Designing a minibinder against a Baseplate J-like protein, one mutation at a time

How does a small protein hold on to a surface that is several surfaces at once? The target here is a Baseplate J-like protein from the Pseudomonas syringae group, and the site on it is mixed. One stretch is a strand with backbone groups open to pairing, flanked by threonines and asparagines. Nearby lie greasy side chains, and scattered among them are acids and bases. A binder has to satisfy polar groups, cover the greasy ones and put its own charges in sensible places. Both the structures and the verdicts on binding below are computed from predicted complexes; nothing has been measured.

Target: MQFSDGRFYRVTKGVTTVAGNNTTTVEAVDAGVLGNADAGLAMTAVQPVEGIDSTFTVIGDGLSGGIAQESIESLRARVVRSYRVIPHGGNQDDYVTWALEVPGVTRAWCVRRFMGPGTVAVFFMRDDQADPIPDAEQLAAVAAYIEPLRPVTADVYVLAPVQKPVVYTIRLTPDTSAVRAAVEAQLLDLHNREGGLGETLLLTHIAEAISRATGETDHVLVSPVANVTAAANQLLTFGGIQWSS
Starting binder, 70 residues: STEFLIIDLDNGKKILLQLEDGKLVHAQVIEADKVAADVDTFDPMEFKPGKTLTIEWNNETDEITSLKID

The two are predicted to dock like this:
Amino acid sequence: MQFSDGRFYRVTKGVTTVAGNNTTTVEAVDAGVLGNADAGLAMTAVQPVEGIDSTFTVIGDGLSGGIAQESIESLRARVVRSYRVIPHGGNQDDYVTWALEVPGVTRAWCVRRFMGPGTVAVFFMRDDQADPIPDAEQLAAVAAYIEPLRPVTADVYVLAPVQKPVVYTIRLTPDTSAVRAAVEAQLLDLHNREGGLGETLLLTHIAEAISRATGETDHVLVSPVANVTAAANQLLTFGGIQWSS
Amino acid sequence: STEFLIIDLDNGKKILLQLEDGKLVHAQVIEADKVAADVDTFDPMEFKPGKTLTIEWNNETDEITSLKID
Repeated sequence: MQFSDGRFYRVTKGVTTVAGNNTTTVEAVDAGVLGNADAGLAMTAVQPVEGIDSTFTVIGDGLSGGIAQESIESLRARVVRSYRVIPHGGNQDDYVTWALEVPGVTRAWCVRRFMGPGTVAVFFMRDDQADPIPDAEQLAAVAAYIEPLRPVTADVYVLAPVQKPVVYTIRLTPDTSAVRAAVEAQLLDLHNREGGLGETLLLTHIAEAISRATGETDHVLVSPVANVTAAANQLLTFGGIQWSS
Repeated sequence: STEFLIIDLDNGKKILLQLEDGKLVHAQVIEADKVAADVDTFDPMEFKPGKTLTIEWNNETDEITSLKID
């Protein structure tokens, strides 16, 4: 099992909703206040503002209602990075395979338990489009394709990835337009190879990519200064280069 | 570090909150087996213990119309 950054879910008791406009208020608390030794953020319901009625604002002793215990038991969520294997019915590989069968889908990922127990999240990209992040209509097309194929017991979410741009600051030797273009091409290629959903981009791989540029004899990577991580729903994208002298 | 926080609504929908390094960077109302609405971007907002977040949304469109942290 692979964990990208130690994510935690907090599940609050259901908030009452009405037709039309709704409001809820939640307070951030230290997870230790809820009896959980793991580091993290927790939420608790506070008295609702107009349109929402919550019967619980209690932390700790809310055990008689079971809410604090339930929240504590829900503090742990894990994101399992999907990987490529031959598809099997109803597993993560099947969801990826089904998404890729939809015309225009170029990359797809499946994250179990992303929205909590019993859930499956399917993310995809349309890299051949000017905006490769899917819009609502494109999400609907993939969801409609998967619906008759998926197990009836899973709660399936078809979601757009969130981009996390990486901006580079590089001192380049020699600093010519030709070598600059070669470095940009190598970093774009690196993101295509290693910038998948939830991936970590290593400083050593960045340095290697820059050094592969035709004409590069030396460089200083001014930023980033540490490995660049992505959340389970994030893609590390090329955010451009600031050239340093 | 990234944290995902989920608020269950009594109609089966959920509000997904995503924090990066203690800042709220993504918020969305979603429902299983339905297509999520398009999501607007917003400037990251610090959300640490002791802060309160007030969320306003339309229950028909699933659009979040206000996020305020105090």

In the starting model, the binder's fifth strand (G50 to W57) runs along the target's N22 to A28. Its first two strands and the start of the third face the target's F114, M115 and Y157, and its loops reach the target's T17, V156 and A136. Each design below changes the running best, which at first is the starting binder.

Q: Before I put D33A on the order sheet, tell me: does it hurt binding to the target?

A: No, it's predicted to be essentially neutral, and the running best stays as it is. D33 sits in a binder loop, in a salt bridge with the target's R150 but also close to the target's acids E147 and D155. A33 gives up both the attraction and the repulsion, which may roughly cancel. The backbone pairing with the target's V156 remains.

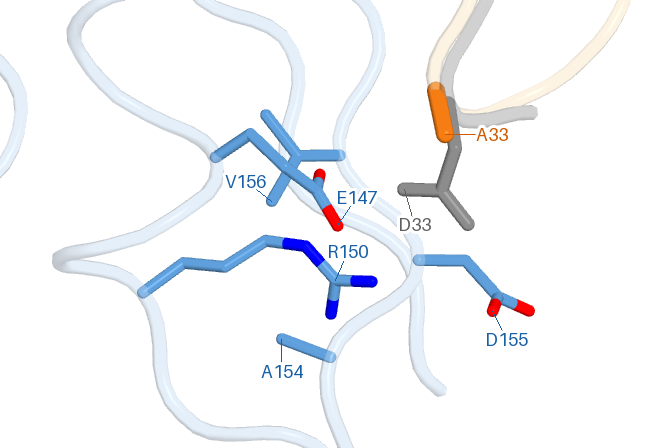
Close-up of D33A with the target's E147, R150, A154, D155 and V156; the old side chain is gray, the new one orange and the target's residues blue. The close-ups each come from a single predicted structure, whose polar contacts are dashed; the text counts only contacts that most of the models share.

Q: With respect to the target, does the D38S variant of the binder bind more tightly than the running best?

A: Yes, the prediction is tighter binding, and D38S becomes the new running best. D38 starts the fourth strand and hydrogen-bonds to the backbone of the target's A136. S38 loses that bond and makes only slight contact with the target's I133, A160 and P161. A plausible reason for the gain is that a small, neutral side chain sits more easily beside these apolar residues than a charged one does.

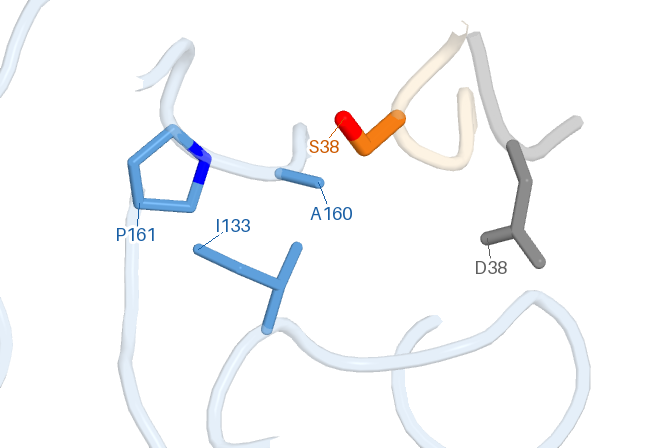
Close-up of D38S near the target's I133, A160 and P161, with the old binder laid onto the new pose.

Q: Would the W57Y variant bind the target weaker than the running best, or stronger?

A: Weaker, most likely, and by a large margin in the model, so W57 stays. This residue is near the end of the fifth strand, where the tryptophan lies against the target's N22, T23 and T24. Y57 keeps the backbone pairing with N22 and gains a hydrogen bond to T24, but no longer packs against T23 or T24. The smaller aromatic ring probably covers less of the target.

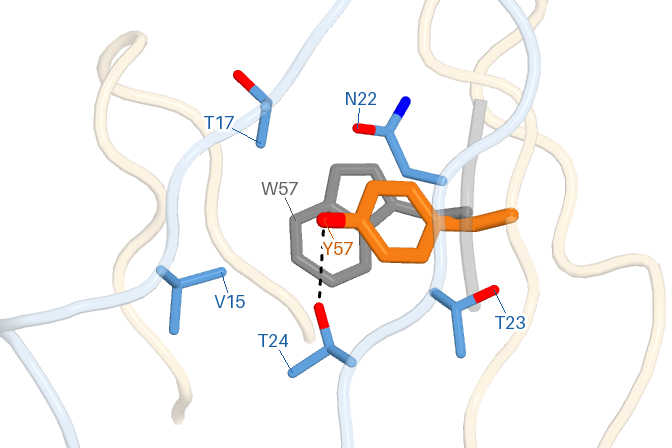
Close-up of W57Y with the target's V15, T17, N22, T23 and T24.

Q: Is binding gained or reduced with Q18E?

A: Reduced, and heavily, according to the prediction; the mutation is dropped. Q18, on the second strand, hydrogen-bonds to the target's N233. E18 is almost the same size but carries a negative charge, and it loses that bond, merely brushing N233 and Q234. The neutral amide seems to suit this polar spot better than an acid. Other contacts shift too, including the loss of N11's bond to the target's T17.

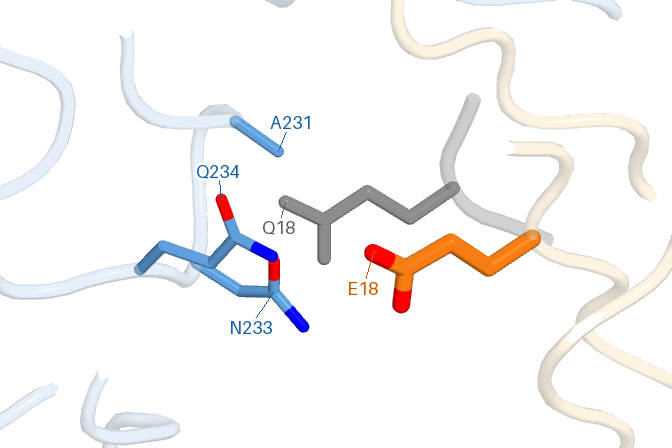
Close-up of Q18E with the target's A231, N233 and Q234.

Q: True or false: with L53I, the binder no longer binds the target as well as the running best?

A: True, it is predicted to bind less well, so L53 is kept. L53 is in the middle of the fifth strand, and its backbone pairs with that of the target's V26. I53 makes the same pairing, so the listed contacts don't explain the drop. The two side chains are equally greasy but differently shaped, which may matter here.

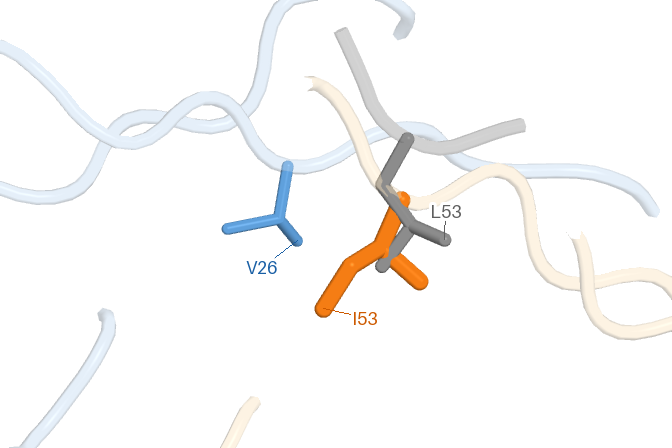
Close-up of L53I beside the target's V26.

Q: E60F is next on the order sheet. Does it hurt binding to the target?

A: Yes, predicted binding suffers badly, and E60 remains. In the loop after the fifth strand, E60 packs against the target's A19 and hydrogen-bonds to the backbone of G20. F60 has no polar group on its side chain to replace that bond, and only a backbone pairing with A19 is left. Losing the side chain's polar contact is the likeliest cause.

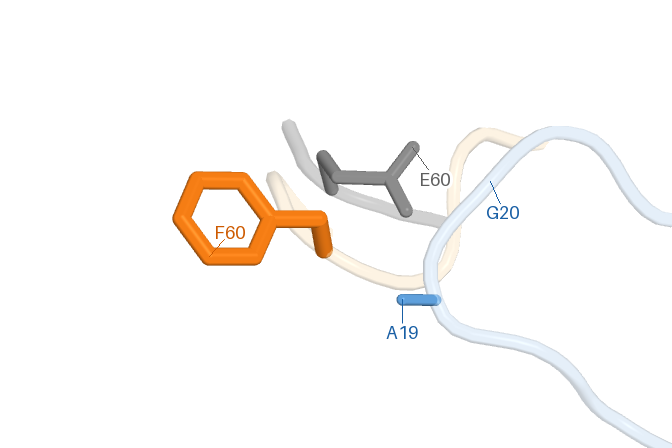
Close-up of E60F with the target's A19 and G20.

Q: Does the A36I variant bind the target more tightly than the running best?

A: No; binding is predicted to be far weaker, and A36 stays. A36 lies in the loop before the fourth strand, its backbone paired with the target's V158 and A160. With I36 the model no longer settles on a reliable arrangement, so there are no new contacts to read. The bulkier side chain may simply not fit where the backbones run this close.

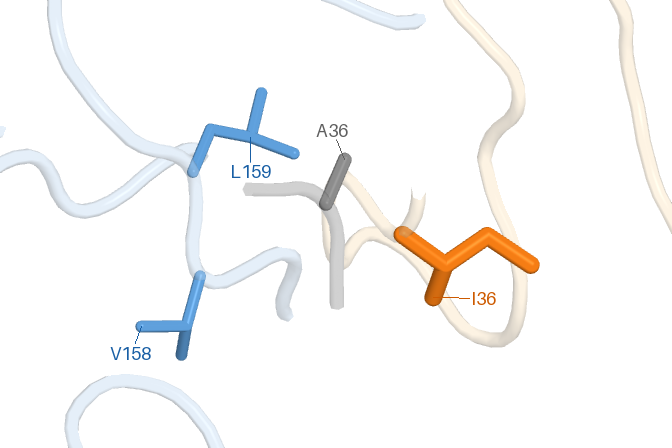
Close-up of A36I near the target's V158 and L159, with the variant laid onto the earlier design's pose.

Q: Would the E20V/G50L/W57S variant bind the target weaker than the running best, or stronger?

A: Weaker, most likely, and much weaker; none of the three is kept. E20 forms a salt bridge with the target's K164 and a hydrogen bond to Q234, G50 pairs by backbone with A28, and W57 covers N22, T23 and T24. The variant gives no trustworthy pose. V20 cannot carry a charge and S57 has no ring, so two useful features go at once, but the blame can't be divided among the three.

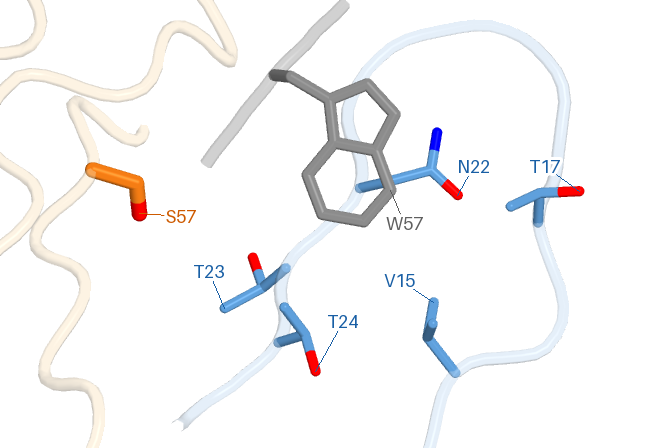
Close-up of W57S with the target's V15, T17, N22, T23 and T24, the variant laid onto the earlier design's pose.

Q: Is binding gained or reduced with K48Y?

A: Reduced, by the model's reckoning, and K48 is retained. This loop residue just ahead of the fifth strand has only a slight contact with the target's A28, and Y48 has the same. The contacts give no reason for the loss.

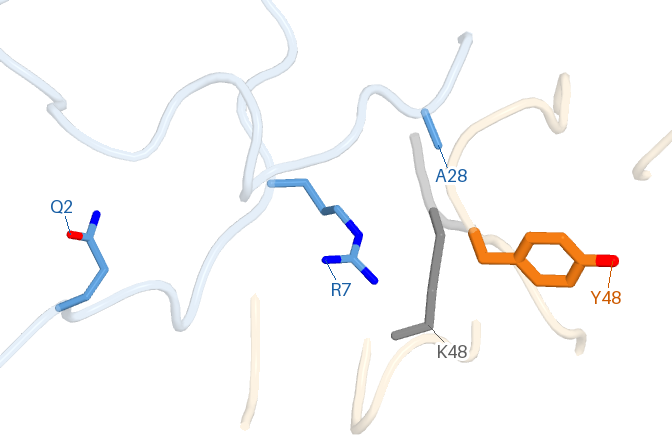
Close-up of K48Y with the target's Q2, R7 and A28.

Q: True or false: with D10Q/V35I/E56L, the binder no longer binds the target as well as the running best?

A: True, it is expected to bind far less well, and all three mutations are set aside. D10, in the loop after the first strand, hydrogen-bonds to the target's T17; Q10 loses those bonds. I35 moves from the target's L139 to A136 and A140, while L56 still packs on T23. The lost bonds at position 10 are the clearest change, though the three mutations aren't separated.

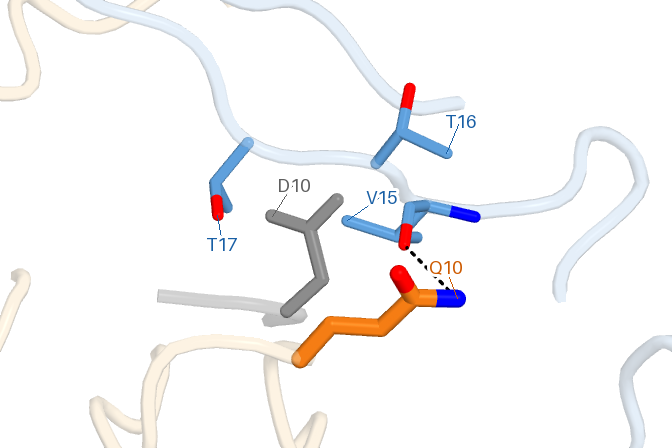
Close-up of D10Q with the target's V15, T16 and T17.

Q: Before K34G/T52K/W57Y goes on the order sheet, tell me: does it hurt binding to the target?

A: No, it actually helps in the prediction, and this triple becomes the new running best. G34 gives up a salt bridge with the target's D155 but keeps its backbone pairing with V158. K52 leaves the target's T25 for E27, where opposite charges should attract. Y57 still pairs with N22 but no longer packs on T23 or T24. Since W57Y alone looked much worse, the gain must depend on one or both of its partners; which one is unresolved.

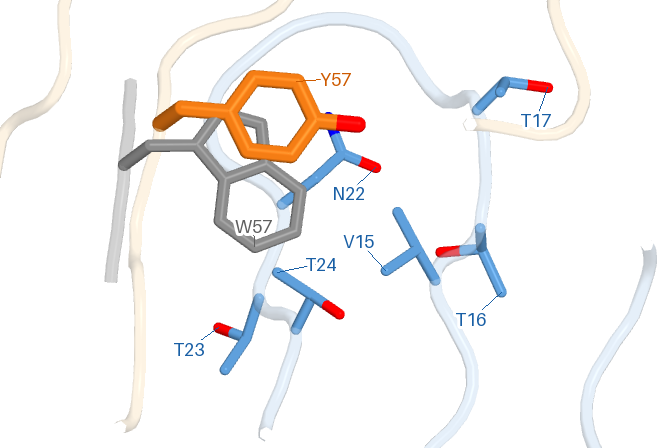
Close-up of W57Y with the target's V15, T16, T17, N22, T23 and T24.

Q: With respect to the target, does the S1D/E3Y/D10E variant bind more tightly than the running best?

A: No; binding is predicted to be weaker, and the mutations are not carried forward. E3, on the first strand, has a salt bridge with the target's R7, which the uncharged Y3 cannot make. E10 keeps the acid but is longer, and it loses the hydrogen bond to T17. Residue 1 has no steady contact either way. The binder also shifts on the target, so no single mutation can be blamed.

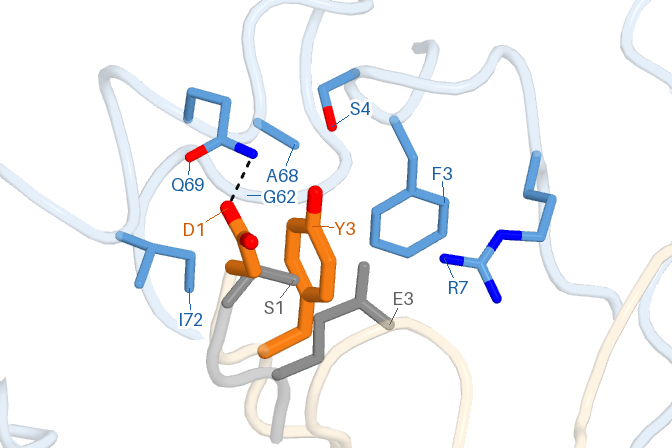
Close-up of E3Y and S1D with the target's F3, S4, R7, G62, A68, Q69 and I72.

Q: Would the E20Q variant bind the target weaker than the running best, or stronger?

A: Weaker, most likely, so E20 stays. On the second strand, both E20 and Q20 hydrogen-bond to the target's Q234. What disappears is the negative charge, and the target's K164 is close by, so a weakened attraction to that lysine is a reasonable guess.

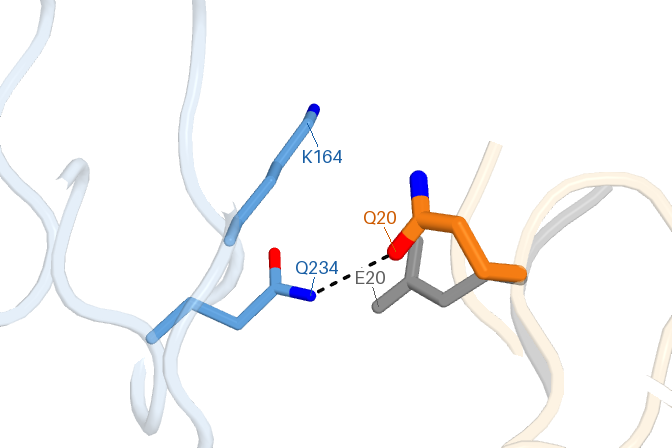
Close-up of E20Q with the target's K164 and Q234.

Q: Is binding gained or reduced with E3Y/V39P/N59D?

A: Neither; predicted binding is about the same, and the running best stands. Y3 again loses the salt bridge with the target's R7, this time packing on S4 and R81. P39 still packs on A160, and D59 still pairs by backbone with G20. The pose shifts, and binder residue D8 gains a salt bridge with the target's R78, which may offset the loss at position 3.

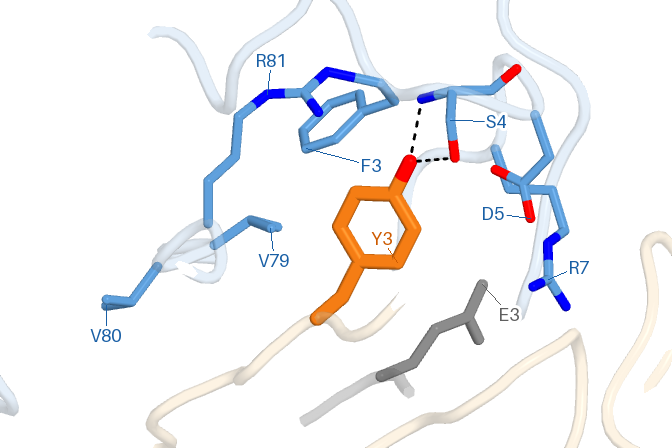
Close-up of E3Y with the target's F3, S4, D5, R7, V79, V80 and R81.

Q: True or false: with K14H/Q18F/E56A, the binder no longer binds the target as well as the running best?

A: True, it is predicted to bind far less well, and nothing is carried over. H14 packs on the target's M115, but F18 trades Q18's hydrogen bond to N233 for packing on A231 and N233, and A56 loses most of its hold on T23. E20 also loses its bond to Q234 as the pose shifts. A greasy ring beside polar N233 looks like a poor exchange, though the mutations came together.

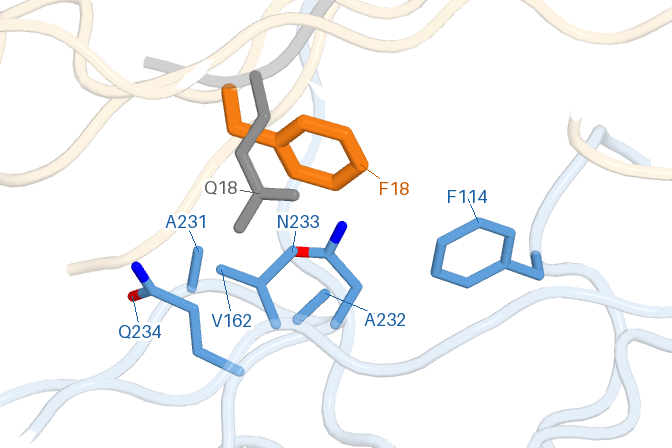
Close-up of Q18F with the target's F114, V162, A231, A232, N233 and Q234.

Q: Does L9Y/L53Q/E60Q hurt binding to the target?

A: Yes, binding suffers in the prediction, and the running best is unchanged. Y9 leaves the target's V15 for T17 and gains a hydrogen bond to T24. Q53 keeps its backbone pairing with V26, while Q60 loses its packing on A19. Elsewhere, K51 loses its pairing with A28 and I55 its packing on T24. Weaker contact along the fifth strand may outweigh the new bond, but the cause can't be assigned to one mutation.

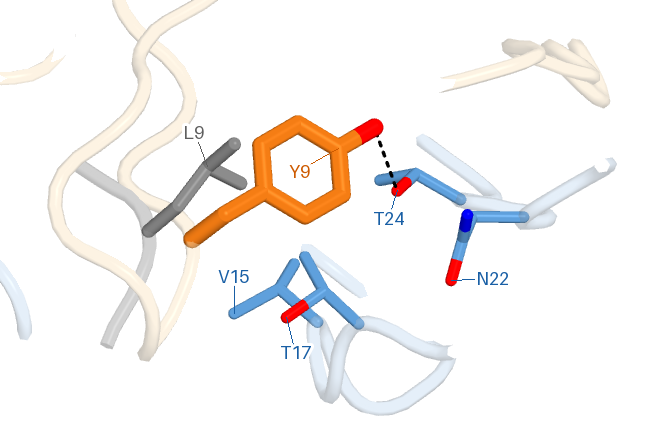
Close-up of L9Y with the target's V15, T17, N22 and T24.

Q: Does the I7N/K52L/I55Y variant bind the target more tightly than the running best?

A: No; binding is predicted to be far weaker, and the mutations are rejected. I7 packs on the target's V26, K52 on E27 and I55 on T24. The variant has no dependable pose. N7 puts a polar group against a greasy valine and L52 removes a charge that suits E27; either could contribute, and the design can't say which dominates.

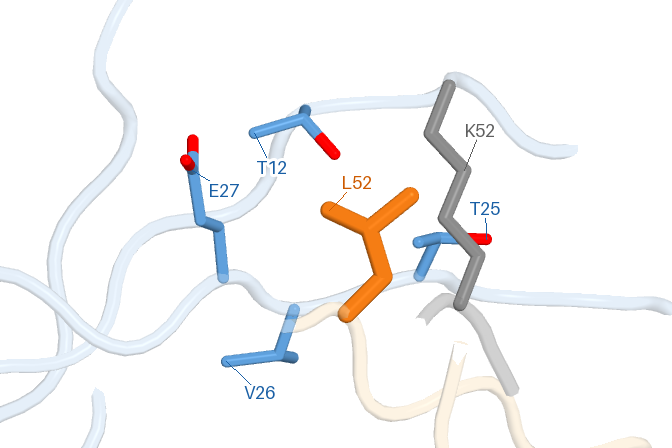
Close-up of K52L with the target's T12, T25, V26 and E27.

The overall best is therefore the starting binder with D38S/K34G/T52K/W57Y, predicted to be far better than the start.

Final binder: STEFLIIDLDNGKKILLQLEDGKLVHAQVIEADGVAASVDTFDPMEFKPGKKLTIEYNNETDEITSLKID

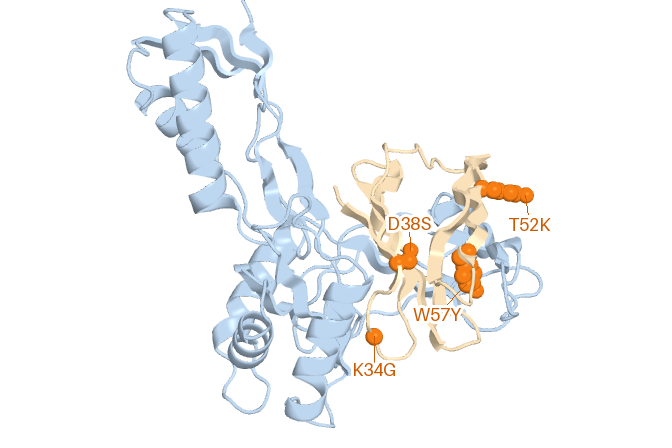
The whole final complex, with the target pale blue, the binder pale orange and the side chains that differ from the start as orange spheres.

What does this target want from a binder? First, a strand that pairs by backbone with the target's N22 to A28, as binder residues 50 to 57 do. Within it, the predictions favor leucine at 53, since both isoleucine alone and glutamine in company did worse. They favor lysine at 52, facing the target's E27, though it was only ever tried alongside other mutations. At 57, an aromatic residue is the safer choice, but tyrosine depends on its surroundings: poor alone, acceptable beside G34 and K52.

Second, polar side chains matched to their partners. The predictions favor a neutral amide at 18 for the target's N233, and an acid at 20 near K164 and Q234. They also favor glutamate at 60 by A19 and G20, and aspartate at 10 for T17, with less certainty at 10 because its replacements always came in groups.

Third, small residues where space or polarity demands them: alanine at 36, and serine rather than aspartate at 38, near the target's apolar I133, A160 and P161. Position 33 tolerates the loss of its charge, and position 3 gives no clear answer.

What to avoid, on these predictions, is bulk at 36, an acid or a greasy ring at 18, and a greasy ring at 60. Keeping a backbone pairing is no guarantee either: several weaker designs kept theirs, so the side chain still has to suit its neighbors.